User: Here is a 67-residue starting minibinder: MSILKSLSKKKQKKLQKELRQLAFRTAKAIIELGKKYGLSSKEFIVNVRKAKLEVLFAIDDYFEANQ

Its target is a Methanobrevibacter NUDIX hydrolase: MSKYKTPSLTADIFIFDDDFNFILIKRLNDPYKNCWALPGGFVEYGESVETAAVREAKEETSIDVELIDLVNVYSKPDRDPRGHTVTVAFTAKGDLSAMKADSDAKEIGIFSYDEIGEIDIAFDHRQIINDCLKKAIK

The two are predicted to dock like this:
Amino acid sequence: MSKYKTPSLTADIFIFDDDFNFILIKRLNDPYKNCWALPGGFVEYGESVETAAVREAKEETSIDVELIDLVNVYSKPDRDPRGHTVTVAFTAKGDLSAMKADSDAKEIGIFSYDEIGEIDIAFDHRQIINDCLKKAIK
Amino acid sequence: MSILKSLSKKKQKKLQKELRQLAFRTAKAIIELGKKYGLSSKEFIVNVRKAKLEVLFAIDDYFEANQ
């Protein structure tokens, strides 16, 4: 019997190019249906957060990424309306021209910092994107 | 959020003219920096993009601090 209730764990990946453009994916389901989010997903039992980040990037964007920086851990208990979820965010480099969504129904796009002021962004991902960009330009 | 009151059309044109003049002077200064450091065109463009982002962050930080 588990004596500990633990939060869920995800990894989110800021995949960018030399122009500092980056990939977002439009969510198909609630919460935040039709909002844009970073590629990412739940860490599976038995894998590291780094492995999950690379796996989720490949699954959601078809891009083989090279992780660069661990940016931060985002752990406010209410950041995900589905339940207490902690995420680890990475920056990563990849060939954005290889980008392909994991299904025909899923919308994927390349964005710049200028463009995200006008779109709806899920969860706390606006803050994560800002943090990742600040890390990437150093 | 401040309540935005539209500038007159005359003031909007004056502001746009002043911003364009500032942008032109800034571009000239950036080009001179690229020459000073002997940057390739690709290196120059990457550094300009980094500088642009730093400017945008600073502007956003200013308005957040003054909200």

How does the design sit?

Reply: All structures and binding effects here are computed, not measured. The binder uses its third helix. Lys50, Leu53, Glu54, Leu56 and Phe57 cover a largely hydrophobic patch formed by target Phe20, Tyr113, Leu133 and Ile137. Around it, binder Arg49, Lys52 and Asp61 form salt bridges with target Asp19, Asp114 and Lys134, respectively, and binder Asp60 hydrogen-bonds to target Tyr113.

User: Call the best design so far the template. Is the E54Q/F57S mutant worse at binding than the template?

Reply: Yes, it is predicted to be worse. Binder Phe57 rests against target Tyr113, Leu133, Lys134 and Ile137, the last also touched by binder Glu54. The mutant has no reliable pose, but serine is plausibly too small and polar for this patch.

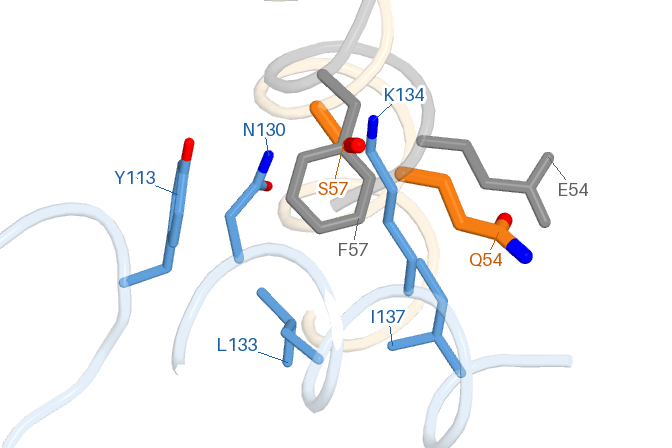
E54Q and F57S near target Tyr113, Leu133 and Ile137, with old side chains gray, new ones orange and target residues blue. Each close-up shows one of several predicted models, with close polar atoms joined by dashes; some don't hold up in repeat predictions, and the text doesn't count them.

User: How's binding affected by L39I with S40A?

Reply: Positively, and by a large predicted margin, so both mutations enter the template. These binder loop positions make no steady target contact before or after, and binder Glu54 loses its packing against target Ile137. The contacts don't explain the gain.

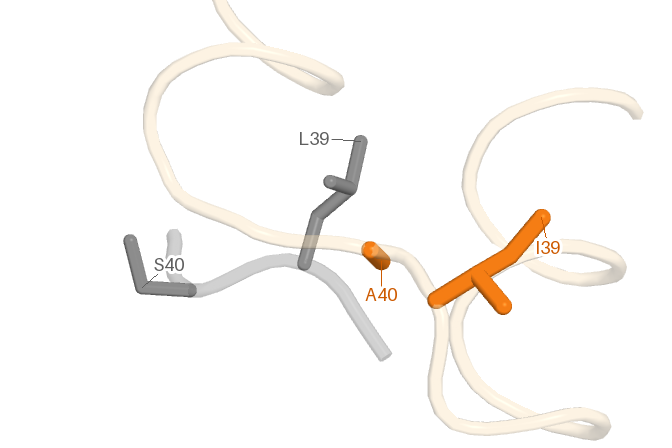
L39I and S40A, with the old binder overlaid on the new pose.

User: What do F57W and D60W do to binding?

Reply: They greatly weaken predicted binding, leaving no trustworthy pose. Two bulky indoles replace the binder's central phenyl ring and its hydrogen bond to target Tyr113, and may crowd that stretch of helix 3.

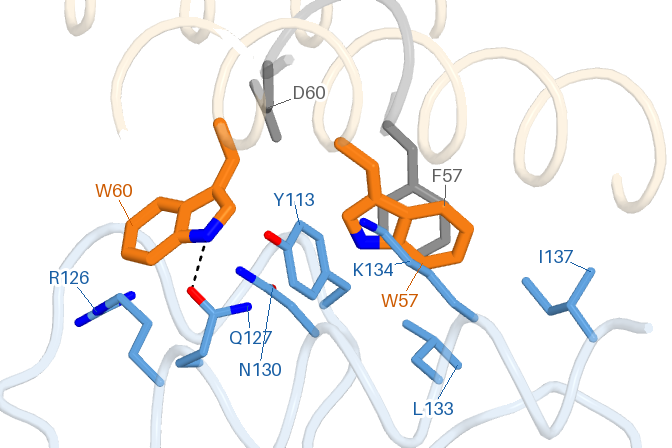
F57W and D60W near target Tyr113, Asn130, Leu133 and Lys134.

User: Briefly: R49Y plus F57Y, and binding?

Reply: Severely impaired in the prediction, with no dependable placement. Tyrosine cannot reproduce binder Arg49's salt bridge to target Asp19, and at 57 it adds a hydroxyl that may be costly to bury. Either could be responsible.

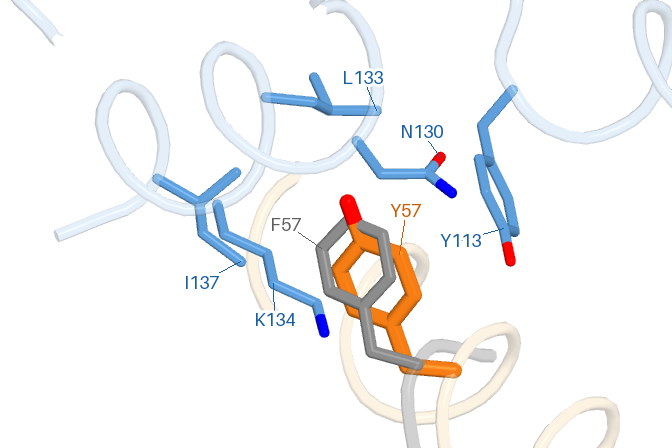
F57Y near target Tyr113, Leu133, Lys134 and Ile137.

User: How would V46Q and L53W change the interaction?

Reply: They would be expected to weaken it greatly. In the template, Val46 touches target Phe20, while binder Leu53 nestles among target Phe20, Tyr113, Leu133 and Ile137. The mutant's pose is uncertain, but tryptophan may overfill that space, and glutamine makes a greasy contact polar.

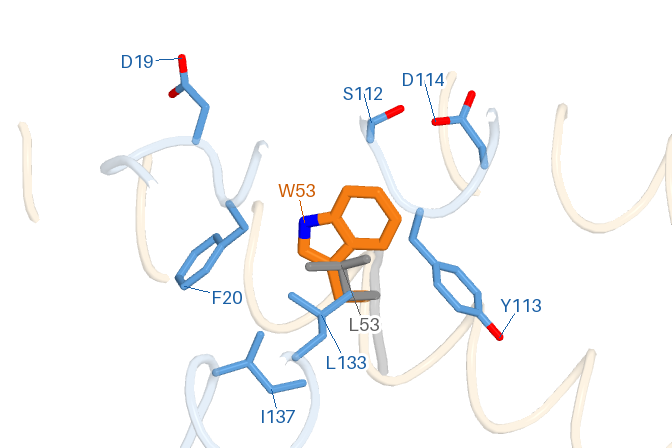
L53W near target Phe20, Tyr113, Leu133 and Ile137.

User: R49K with F57W would impair recognition of the target. True?

Reply: True, predicted recognition falls sharply. Binder Lys49 keeps the bridge to target Asp19 but leaves target Phe20. Binder Trp57 keeps phenylalanine's partners, and binder Lys50 gains a hydrogen bond to the target's Ile137 backbone. However, binder Leu53 loses that isoleucine and binder Asp61 loses its salt bridge, suggesting that the larger ring may displace its neighbours.

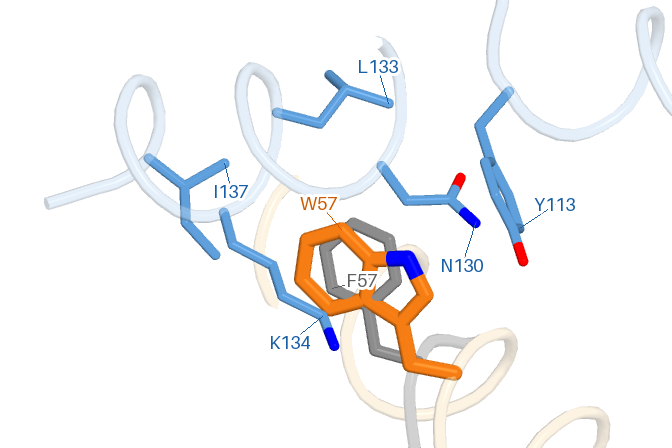
F57W near target Tyr113, Leu133, Lys134 and Ile137.

User: Is the F57Q/D60N mutant worse at binding than the template?

Reply: Yes, it is computed to be far worse, and its pose is unresolved. Glutamine removes the aromatic surface facing target Leu133 and Ile137, while neutral asparagine may accept target Tyr113's hydrogen bond less well than aspartate.

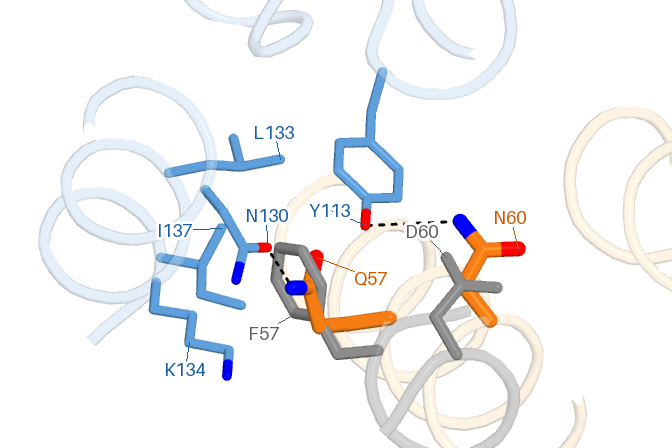
F57Q and D60N near target Tyr113, Leu133 and Ile137.

User: How's binding affected by K14E and D61E?

Reply: It isn't, really, in the prediction, so the template stays. Binder position 14, in helix 2, has no steady target contact with either charge. Binder Glu61 preserves the bridge to target Lys134, which apparently tolerates a longer acid, and binder Glu54 regains target Ile137.

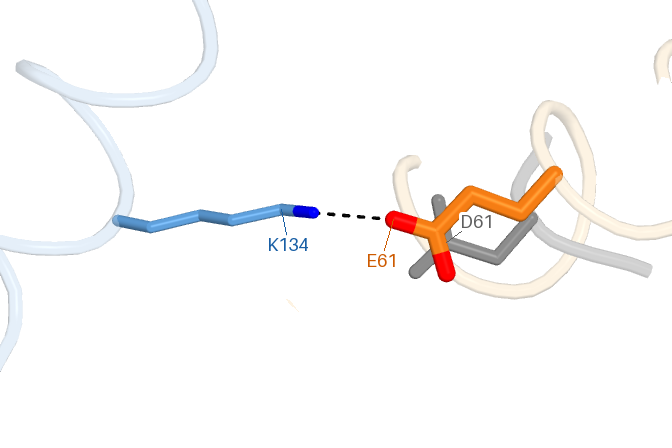
D61E beside target Lys134.

User: What do K50R and F57I do to binding?

Reply: They weaken modelled binding greatly. Binder Arg50 trades packing against target Ile137 for a hydrogen bond to its backbone. Binder positions 53 and 57 lose that residue too, although Glu54 gains it, and binder Val46 and Arg49 shed packing contacts. Branched isoleucine may lack the phenyl ring's reach.

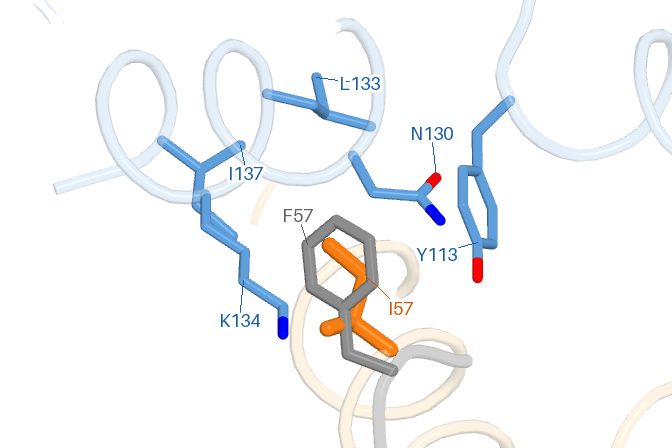
F57I near target Tyr113, Leu133, Lys134 and Ile137.

User: Briefly: R20P plus L56G, and binding?

Reply: Heavily impaired, by prediction. Binder Leu56 leans on target Tyr113, which glycine hardly reaches. In helix 2, proline loses binder Arg20's faint contact with target Tyr113 and Asp114. Both replacements also tend to destabilize helices, so the fold may suffer.

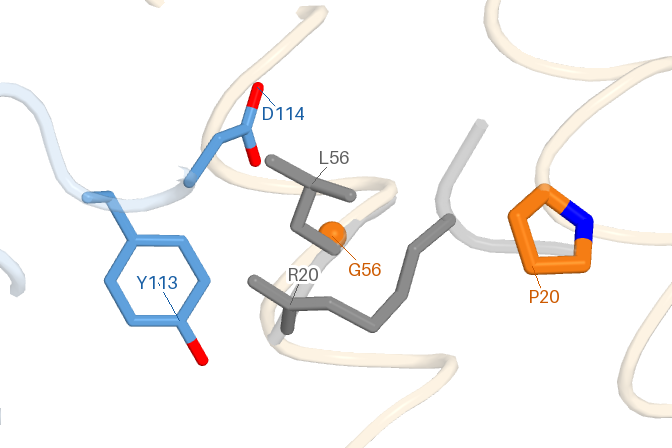
R20P and L56G near target Tyr113 and Asp114.

User: How would K50Q and E54D change the interaction?

Reply: They would weaken it greatly, according to the prediction. Binder Gln50 keeps target Phe20 but loses target Ile137, which binder position 54 only grazes with either acid. Binder Val46 also slips off target Phe20. Lysine's long hydrocarbon stem may be useful packing material here.

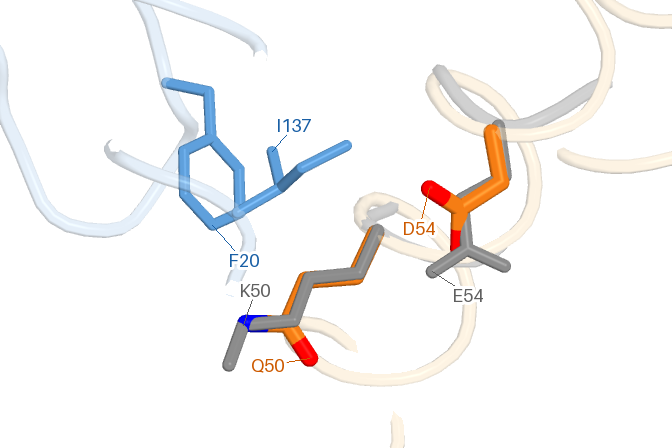
K50Q and E54D near target Phe20 and Ile137.

User: F24I with R25N would impair recognition of the target. True?

Reply: Not true; predicted recognition improves greatly, and both helix 2 mutations join the template. Binder Ile24 settles against target Asp114, which phenylalanine only brushes, and binder Arg20 now hydrogen-bonds to the backbone of target Tyr113 and Asp114. The smaller side chain may let helix 2 sit closer. Binder position 25 has no steady target contact either way, but could contribute indirectly.

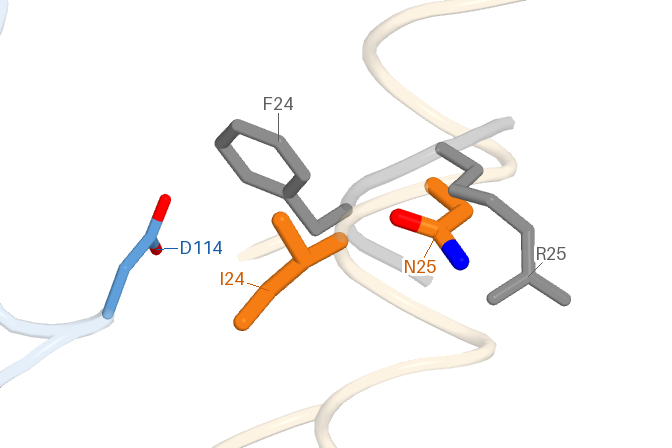
F24I and R25N with target Asp114.

User: Is the R20I/R49P mutant worse at binding than this template?

Reply: Yes, far worse in the model. Isoleucine cannot make binder Arg20's hydrogen bonds to the target backbone. Binder Pro49 still touches target Asp19 but loses the salt bridge and target Phe20, while binder Leu53 loses target Leu133. Proline may also distort helix 3.

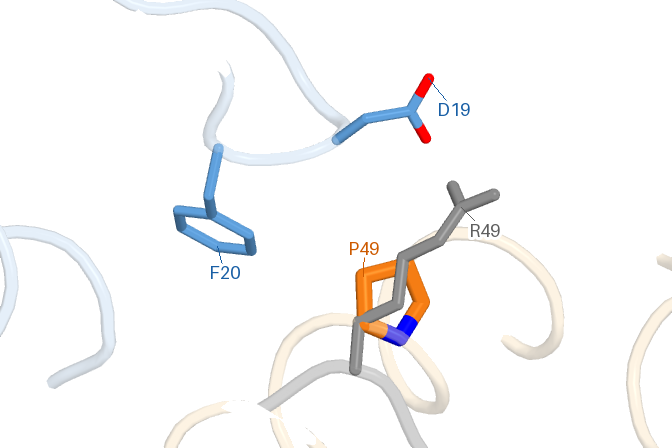
R49P near target Asp19 and Phe20.

User: How's binding affected by I24K and D60Y?

Reply: Negatively, with a large predicted loss. Binder Lys24 adds a salt bridge to target Asp114, but binder Arg20's backbone bonds disappear. Binder Tyr60 gives up the hydrogen bond to target Tyr113 and merely skims the surface. The new charge pair apparently cannot repay those losses.

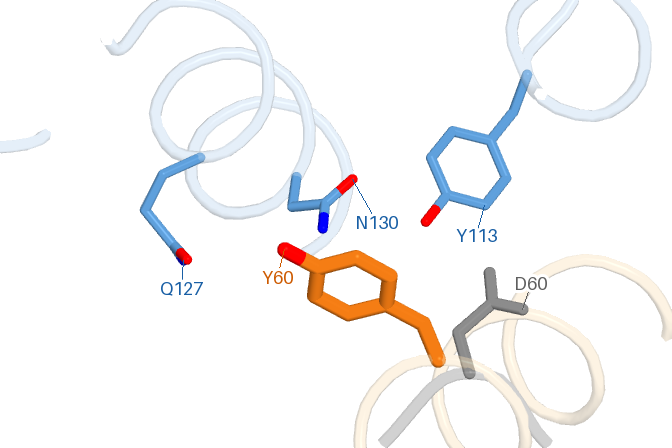
D60Y near target Tyr113, Gln127 and Asn130.

User: What do I24A and L56E do to binding?

Reply: They weaken predicted binding. Binder Ala24 scarcely reaches target Asp114, and binder Arg20 again loses its hydrogen bonds. Binder Glu56 still lies against target Tyr113 but brings a negative charge near target Asp114, probably causing repulsion.

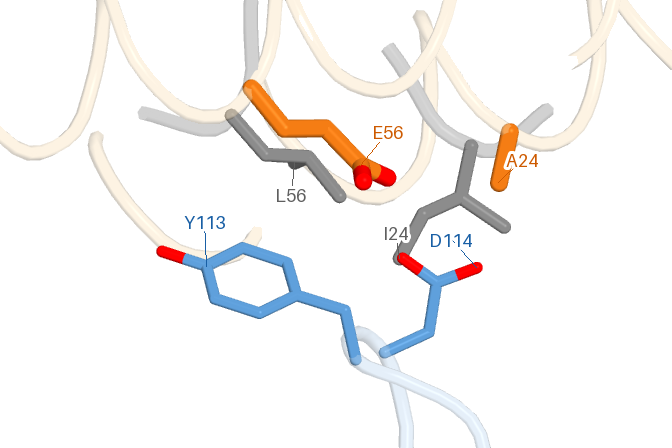
I24A and L56E near target Tyr113 and Asp114.

User: Briefly: V55A plus D61E, and binding?

Reply: No notable effect is predicted, so neither is kept. Binder position 55 lacks steady target contact as valine or alanine, and either acid at 61 pairs with target Lys134.

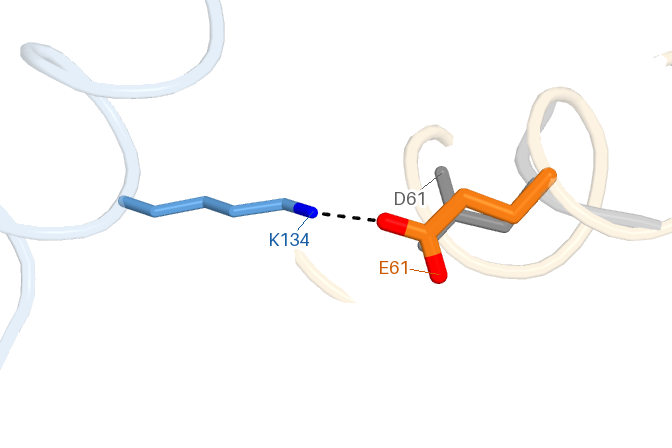
D61E beside target Lys134.

User: How would R49M and K50H change the interaction?

Reply: They would be expected to weaken it. Binder Met49 loses arginine's contacts with target Asp19 and Phe20, including the salt bridge. Binder His50 keeps target Phe20 but loses target Ile137. Binder Val46 and Leu53 also leave target Phe20, suggesting that this end of the interface loosens.

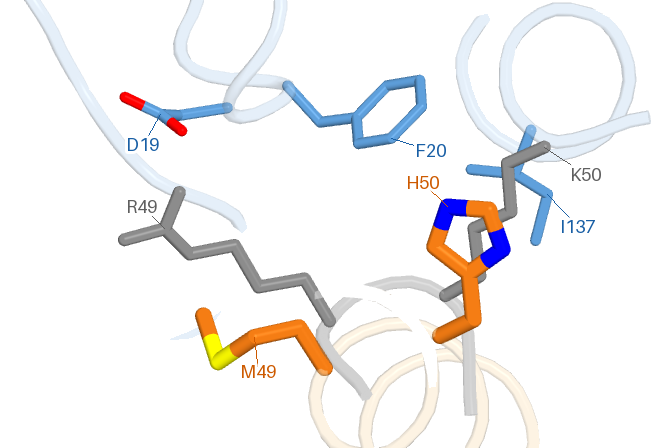
R49M and K50H near target Asp19, Phe20 and Ile137.

User: Which design is best overall?

Reply: The one carrying F24I, R25N, L39I and S40A: MSILKSLSKKKQKKLQKELRQLAINTAKAIIELGKKYGIASKEFIVNVRKAKLEVLFAIDDYFEANQ

It is predicted to bind far better than the start, with a confidently modelled interface.

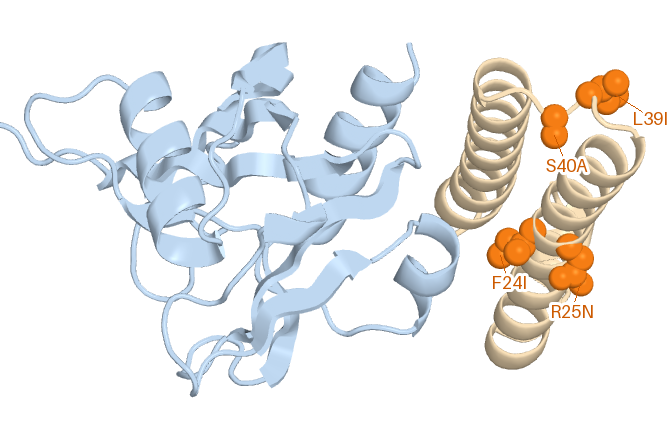
The final complex, with the target pale blue, the binder pale orange and side chains that differ from the start as orange spheres.

User: What does this target want from a binder?

Reply: The mutations come in pairs, so individual roles are inferred. The predictions favor leucine at binder position 53 and phenylalanine at 57 over the target's hydrophobic patch, flanked by binder Val46, Leu56 and the long stem of Lys50. Every mutant replacing Phe57 fares worse, even with another aromatic.

Around that core, they favor complementary polar groups: binder Arg49 for target Asp19, binder Asp60 for target Tyr113, and either acid at 61 for target Lys134. Binder Lys52 pairs with target Asp114 but is never varied. In helix 2, they favor Ile24 with Asn25, alongside an Arg20 that reaches the target backbone, and in the binder's loop, Ile39 with Ala40.

They disfavor oversized or polar replacements in the core, bulky rings at 60, an acid at 56 near target Asp114, and proline or glycine in the contacting helices.